# Swapping side chains in a minibinder for a DUF4625 protein

The target is a DUF4625 domain-containing protein from Bacteroidaceae.

Target sequence: MKNYILAIAVLLSGMATSCNKDAEGAVYAESEMAFSFVNSKQVMETGTENTGIVKVPVYRSSRNGEAKVQVVLDEKAVAENVLKLQTPEVTFKDGEPAAYVELNFSLANRSEKKKYVAVLTFKEGTHLSPSAKASTEITIQQK

Starting minibinder: QSKDSMYFDPDSGVKVGDKEYPVEYDEEKKKLVVENVDSLDSGDVWEVLFEYLYENGEDLEVILSLPN

Computed backbone of the complex, before any changes:
């Protein structure tokens, strides 16, 4: 019972009212991986550098096997080219509860902004952990 | 103090391998500034902090400050 709570908070259909059934736990462990951002926001504070890399942590509900999740950067950030996803797909290695979204940032085309804010969100249809942070805010600001 | 998850030491900050990053940690305001973090090292710094944030259920405002 306790293991099911840890692995599959969103999906209880396999274990809703039944005890431990002989059905292999594959239904819970394999098909219902759930995700969340670690933080609701993070800030990169630049000195003289106007470009660089931002890494945003994401965690998953189970450490078992490899997992993948897709993220989407808000449309304004994409259009303004201040932040770019290096890849929209985050891959978790077997045994690892966390992985990172990697983005490039550039303030080179922004002469007067001391602060830029963008939102990163999981792709529509992503299974989310209970109380998950479904999105996170990335701030790039000059000291 | 779990030395395998992060080094929160007011005098030495965050340590990742041979690198040390000074911090300003304000527990009352739930704010942590990690200093001199090269943008390429941010992932390593997050790995050290991840266990602390996850285990403590805290949503700190984390500011990674690049070198001047």
């Amino acid at each position: 019972m306790k293991n099911y709570i840890l692995a599959i908070a969103v999906l209880l259909s396999g274990m809703a009212t039944s005890c431990n059934k002989d059905a292999e736990g594959a239904v819970y462990a394999e098909s219902e991986m759930a995700f969340s951002f670690v933080n609701s926001k993070q800030v990169m504070e630049t000195g003289t550098e106007n470009t660089g890399i931002v890494k945003v942590p994401v965690y998953r509900s189970s450490r078992n096997g490899e997992a993948k999740v897709q993220v989407v950067l808000d449309e304004k950030a994409v259009a303004e080219n201040v932040l770019k996803l290096q890849t929209p797909e985050v891959t978790f290695k077997d045994g690892e509860p966390a992985a990172y979204v990697e983005l490039n940032f550039s303030l080179a085309n922004r002469s007067e902004k001391k602060k830029y804010v963008a939102v990163l969100t999981f792709k529509e249809g992503t299974h989310l952990s209970p109380s998950a942070k479904a999105s996170t805010e990335i701030t790039i600001q000059q000291k | 103090q779990s030395k395998d998850s992060m080094y929160f030491d007011p005098d030495s900050g965050v340590k990742v391998g041979d690198k040390e990053y000074p911090v300003e940690y304000d527990e009352e305001k739930k704010k942590l500034v990690v200093e001199n973090v090269d943008s390429l090292d941010s992932g390593d710094v997050w790995e050290v902090l991840f266990e602390y944030l996850y285990e403590n259920g805290e949503d700190l405002e984390v500011i990674l400050s690049l070198p001047n």

All structures and binding outcomes here are predicted by computation, not measured.

## Y54M, L64I and S65R

Could these three swaps boost the binder's affinity? No, predicted binding stays about level.

Binder M54 rests against target Y59 as the tyrosine did, and I64 keeps the backbone hydrogen bonds to target V43 and E45. Binder R65 trades serine's hydrogen bonds for a salt bridge to target E45, but sits near the target's likewise positive K143. The starting design remains the parent sequence, on which the next candidate is built.

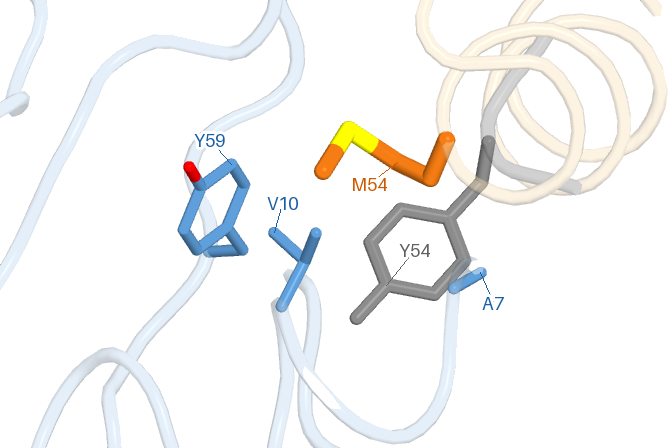
Y54M near target A7, V10 and Y59, with the old side chain gray, the new one orange and target residues blue. These views use one predicted model apiece and draw its polar contacts as dashes; the description keeps to bonds found in a majority of the models.

## Y54M, E58V and S65R

Is this candidate a better binder than the parent sequence? Yes, it is predicted to be, and it becomes the new parent.

Binder M54 and R65 make the contacts just described, while loop position 58 has no lasting target contact as either residue. The binder shifts, losing some contacts but bringing its L53, D59 and L60 against target V38, S40 and N39, respectively. No single swap can take the credit.

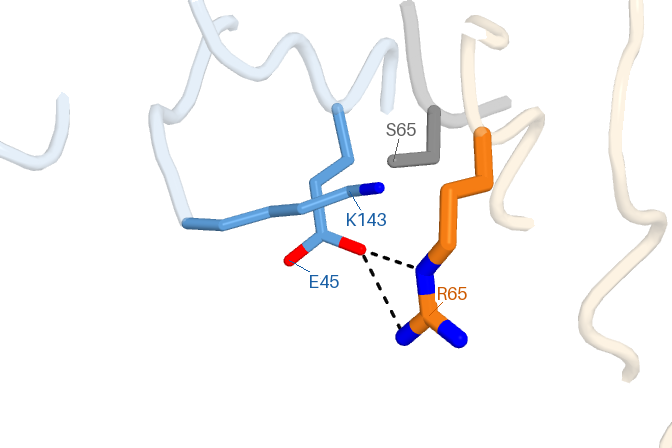
S65R beside target E45 and K143.

## F50M, I63Y and N68T

Does the binder hold the target better with these swaps? No, modelled binding is far worse.

On the binder's helix, F50 nestles among target V38, Y59, P97 and A98, whereas methionine meets only P57. Binder Y63 adds contact with target E45, but T68 loses asparagine's backbone hydrogen bonds to target T46 and G47. The pose moves, and any of the three swaps could be responsible.

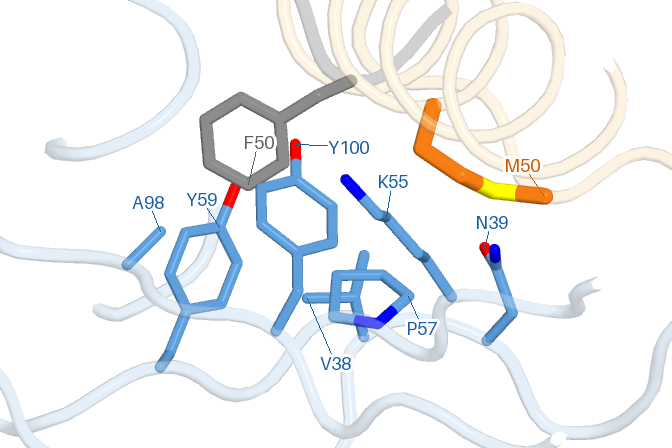
F50M among target residues including V38, P57, Y59 and A98.

## L64I

What is the outcome of L64I alone? A large reduction in predicted binding.

This binder strand residue still hydrogen bonds to target V43 and E45 and touches M44. However, the pose shifts, and binder S39 and L40 let go of target I53. Isoleucine branches closer to the backbone than leucine, which may alter how the binder seats. It may also have masked a benefit from the other swaps in the first candidate.

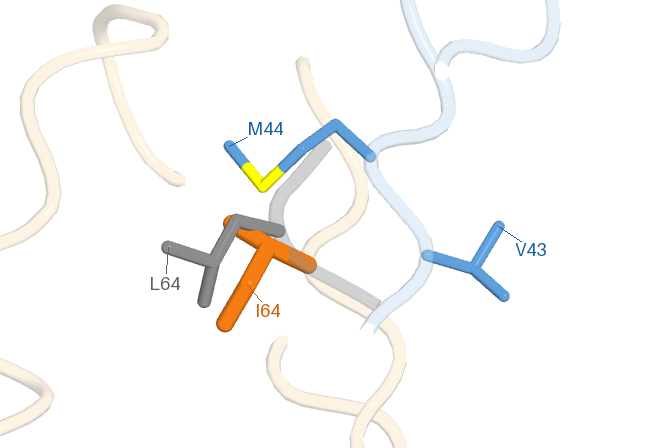
L64I beside target V43 and M44.

## W46Q

True or false: W46Q would outperform the parent sequence. False, it is predicted to bind far more weakly.

Binder W46 lies against target N39, Q42, P57 and Y100 and hydrogen bonds to the K55 backbone. In a shifted pose, glutamine bonds to the backbone of target I53 and K55 and touches V54. Even with a new salt bridge from binder E47 to target K55, polar contacts apparently cannot replace tryptophan's broad surface.

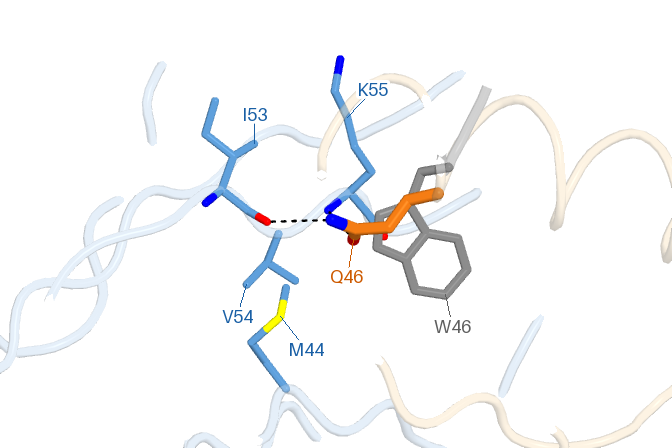
W46Q near target M44, I53, V54 and K55, with the old binder laid onto the new pose.

## F50S

What would you expect from F50S? Expect much weaker binding.

The binder moves, and its serine touches target P57 instead of the patch formed by V38, Y59, P97 and A98. New hydrogen bonds form farther along the helix, but a small polar side chain probably leaves this hydrophobic patch poorly covered.

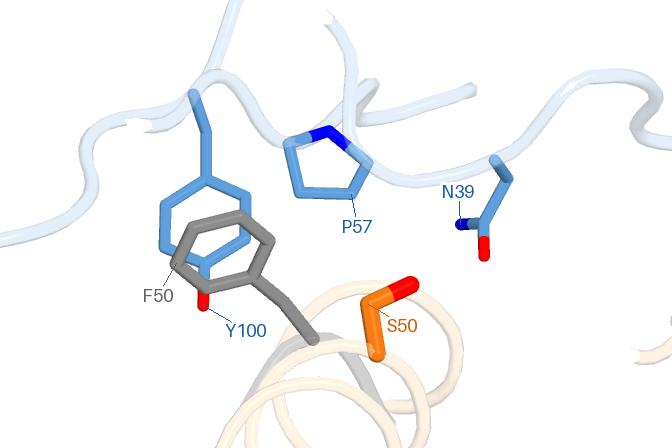
F50S near target N39, P57 and Y100, with the old binder laid onto the new pose.

## E61Y

Could E61Y strengthen binding? No, predicted binding falls sharply.

Binder E61 lies against target K41 and V43. With tyrosine, the binder cannot be placed reliably, so there are no new contacts to compare. A flexible, negative side chain plausibly suits the nearby lysine better than a bulky, neutral ring.

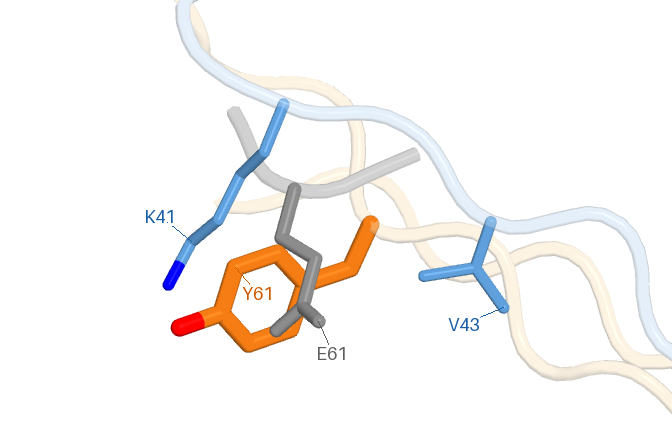
E61Y overlaid on the earlier pose, beside target K41 and V43.

## L64P

Is the L64P version a better binder than its parent? No, it is predicted to be far poorer.

Binder L64 pairs backbone to backbone with target V43 and E45, and the proline candidate yields no trustworthy complex. Proline lacks a backbone amide hydrogen and restricts the chain's shape, so it probably breaks this pairing between strands.

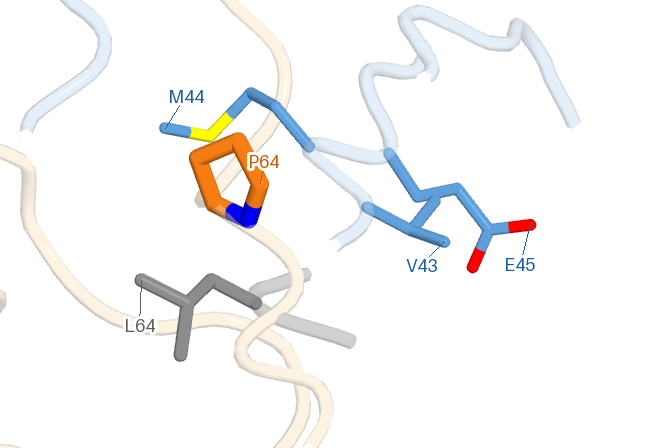
L64P overlaid on the earlier pose, beside target V43, M44 and E45.

## I63K

Does the binder do better with I63K? No, computed binding is far worse.

Binder I63 leans on target V43, a hydrophobic pairing of two residues that favor strands. With lysine, the binder's position becomes uncertain. A long, charged side chain may undermine both that contact and the strand itself.

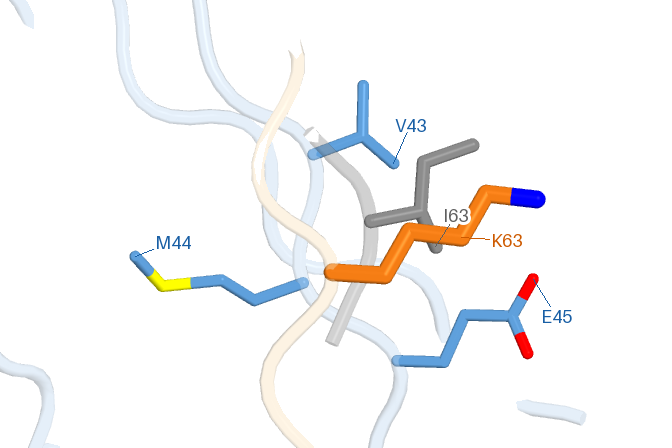
I63K beside target V43, M44 and E45.

## E51Q

What does E51Q do to binding? It brings a large predicted reduction.

Neither residue at this helix position touches the target consistently. Still, the pose shifts, separating binder L40 from target I53 and binder M54 from target Y59. The swap removes a negative charge, but direct contacts do not explain the result.

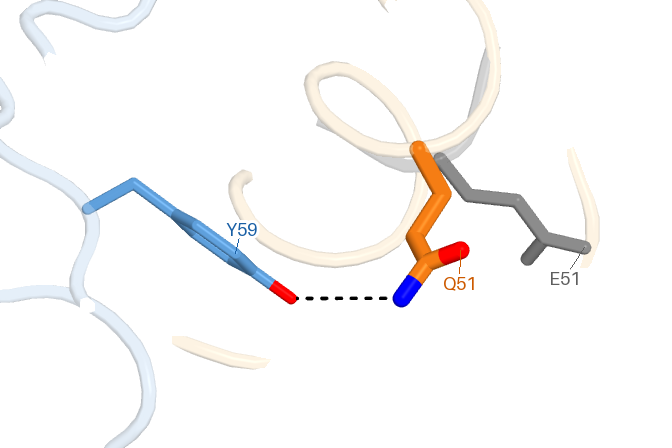
E51Q with target Y59, the old binder laid onto the new pose.

## V62A

True or false: V62A would beat the parent sequence. False, its predicted binding falls far short.

Binder V62 shares a backbone hydrogen bond with target V43. Alanine only grazes that residue, and the binder adopts a different pose. Alanine has the same backbone groups, so valine's bulk and preference for strands may be what holds them in place.

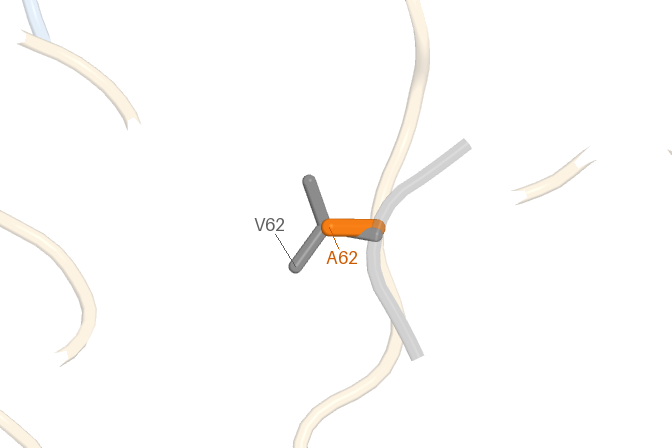
V62A with the old binder laid onto the new pose and no target residue close enough to draw.

## M6S

What should you expect if M6S is applied? Expect weaker binding, though the drop is milder than with V62A.

Neither side chain makes a steady target contact. Binder S39 and L40 lose target I53, and L40 instead meets target M44, G52 and V54. The effect looks indirect, perhaps arising from altered packing within the binder.

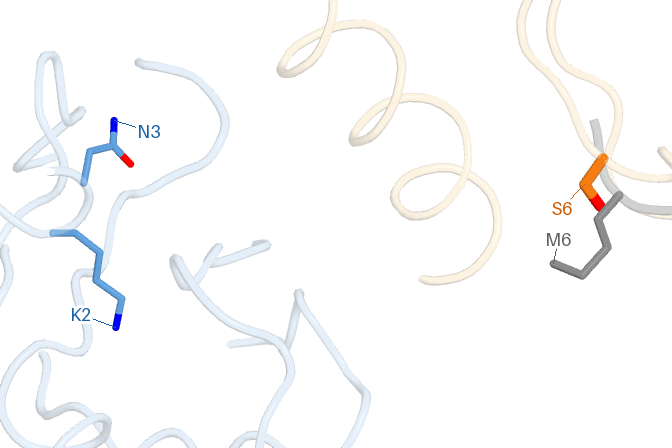
M6S with target K2 and N3.

## F50L

Could F50L raise affinity? No, it is predicted to lower it greatly.

Leucine is hydrophobic, like the phenylalanine that covers target V38, Y59, P97 and A98, yet no dependable pose emerges. Together with F50S, this suggests that the patch needs the size and flat face of an aromatic ring.

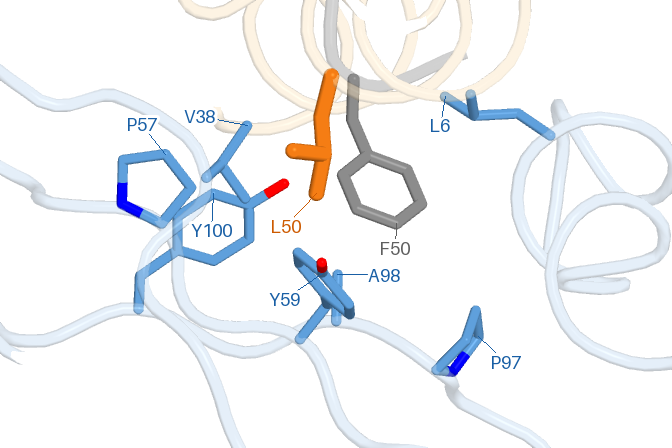
F50L overlaid on the earlier pose, near target V38, Y59, P97 and A98.

## L53M

Is the L53M candidate a better binder than the parent sequence? Yes, predicted binding improves, and it becomes the new parent.

Binder L53 touches target V38, while methionine reaches both V38 and N39. Its longer, unbranched chain may follow this target loop more closely. A few contacts elsewhere disappear, but binder M54 gains target L6, D59 gains target N39, and V62 adds a backbone hydrogen bond to target K41.

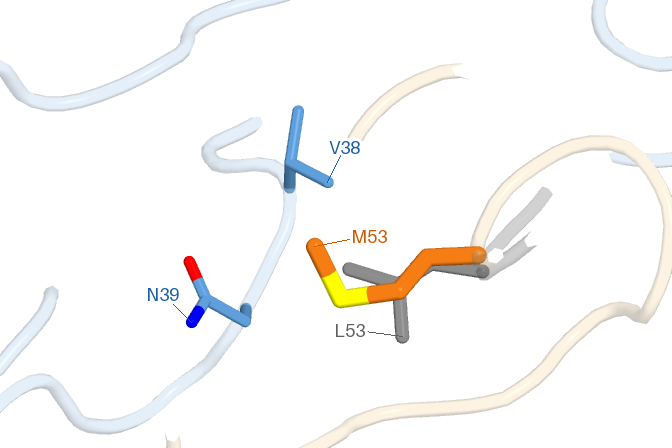
L53M beside target V38 and N39.

## S39W, G43K and F50L

Does the binder grip better with these three helix swaps? No, it is predicted to do far worse.

In the parent, binder S39 fits against target M44, G52 and I53, G43 skims target K55, and F50 covers target V38, Y59 and A98. The candidate has no reliable placement. Tryptophan may crowd its site and lysine may repel target K55, but F50L alone was very damaging in the previous parent and could suffice.

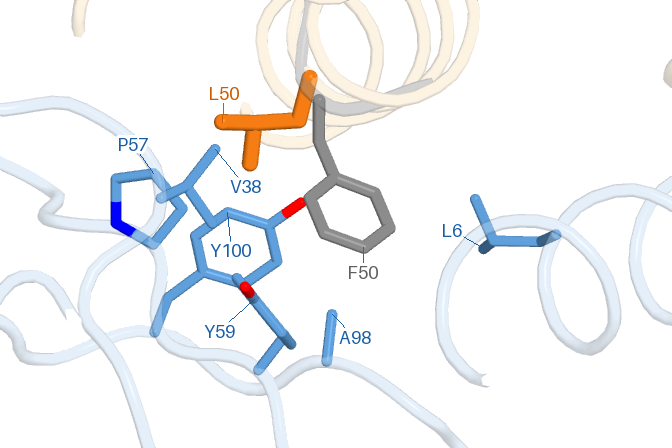
F50L overlaid on the earlier pose, near target V38, Y59 and A98.

## E51L, R65N and P67G

What is the outcome of this combination? A large reduction in predicted binding.

In the parent, binder E51 just brushes target K2, R65 forms a salt bridge with target E45, and P67 has no consistent partner. The new complex is too uncertain to interpret. Losing either charge, or loosening the tail with glycine, could contribute, but these effects cannot be separated.

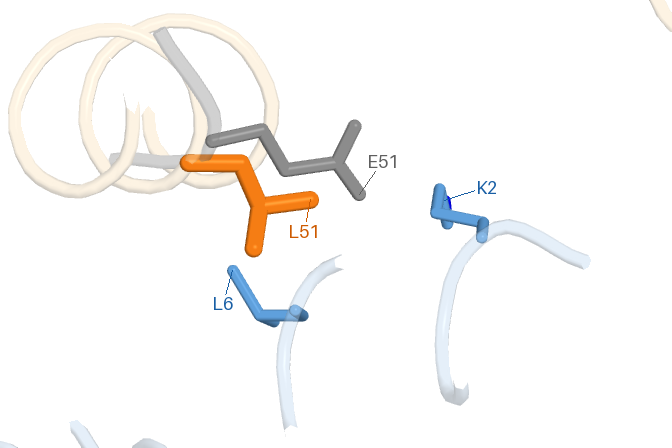
E51L overlaid on the earlier pose, near target K2 and L6.

## L53M, Y54M, E58V and S65R together

The best design is the L53M candidate, which inherits Y54M, E58V and S65R. It is predicted to bind far better than the starting design, with a confidently modelled interface.

Final sequence: QSKDSMYFDPDSGVKVGDKEYPVEYDEEKKKLVVENVDSLDSGDVWEVLFEYMMENGVDLEVILRLPN

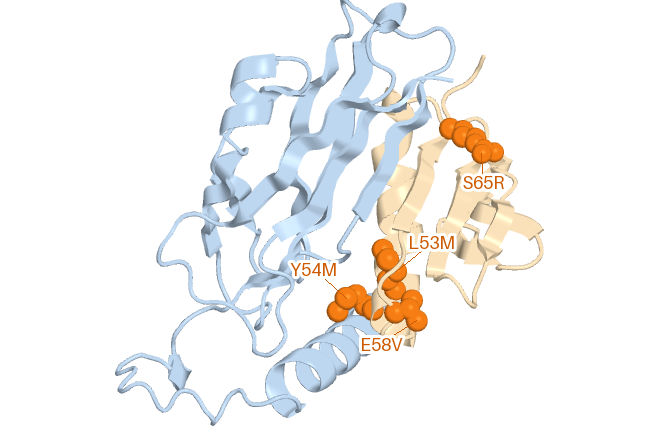
The whole final complex, with the target pale blue, the binder pale orange and side chains that differ from the start as orange spheres.

## What this target wants from a binder

The predictions favor a binder strand that pairs with the backbone of target K41, V43 and E45. On the binder, that means glutamate at 61 and the hydrophobic run of V62, I63 and L64, followed by L66 against target M44, T46 and F105. Binder R65 complements target E45, although its benefit is never isolated.

They also favor a helix with large aromatics: W46 against target P57 and Y100, and F50 against target V38, Y59 and A98. Flexible, hydrophobic M53 suits the target's V38 and N39. Around these, binder S39 and L40 hold target I53, M54 meets target L6 and Y59, and D59 hydrogen bonds to target S40.

The predictions argue against shrinking either aromatic or disturbing the strand with tyrosine at 61, alanine at 62, lysine at 63, or proline or even isoleucine at 64. Binder M6 and E51 also deserve caution, since a swap with little direct target contact can still weaken modelled binding.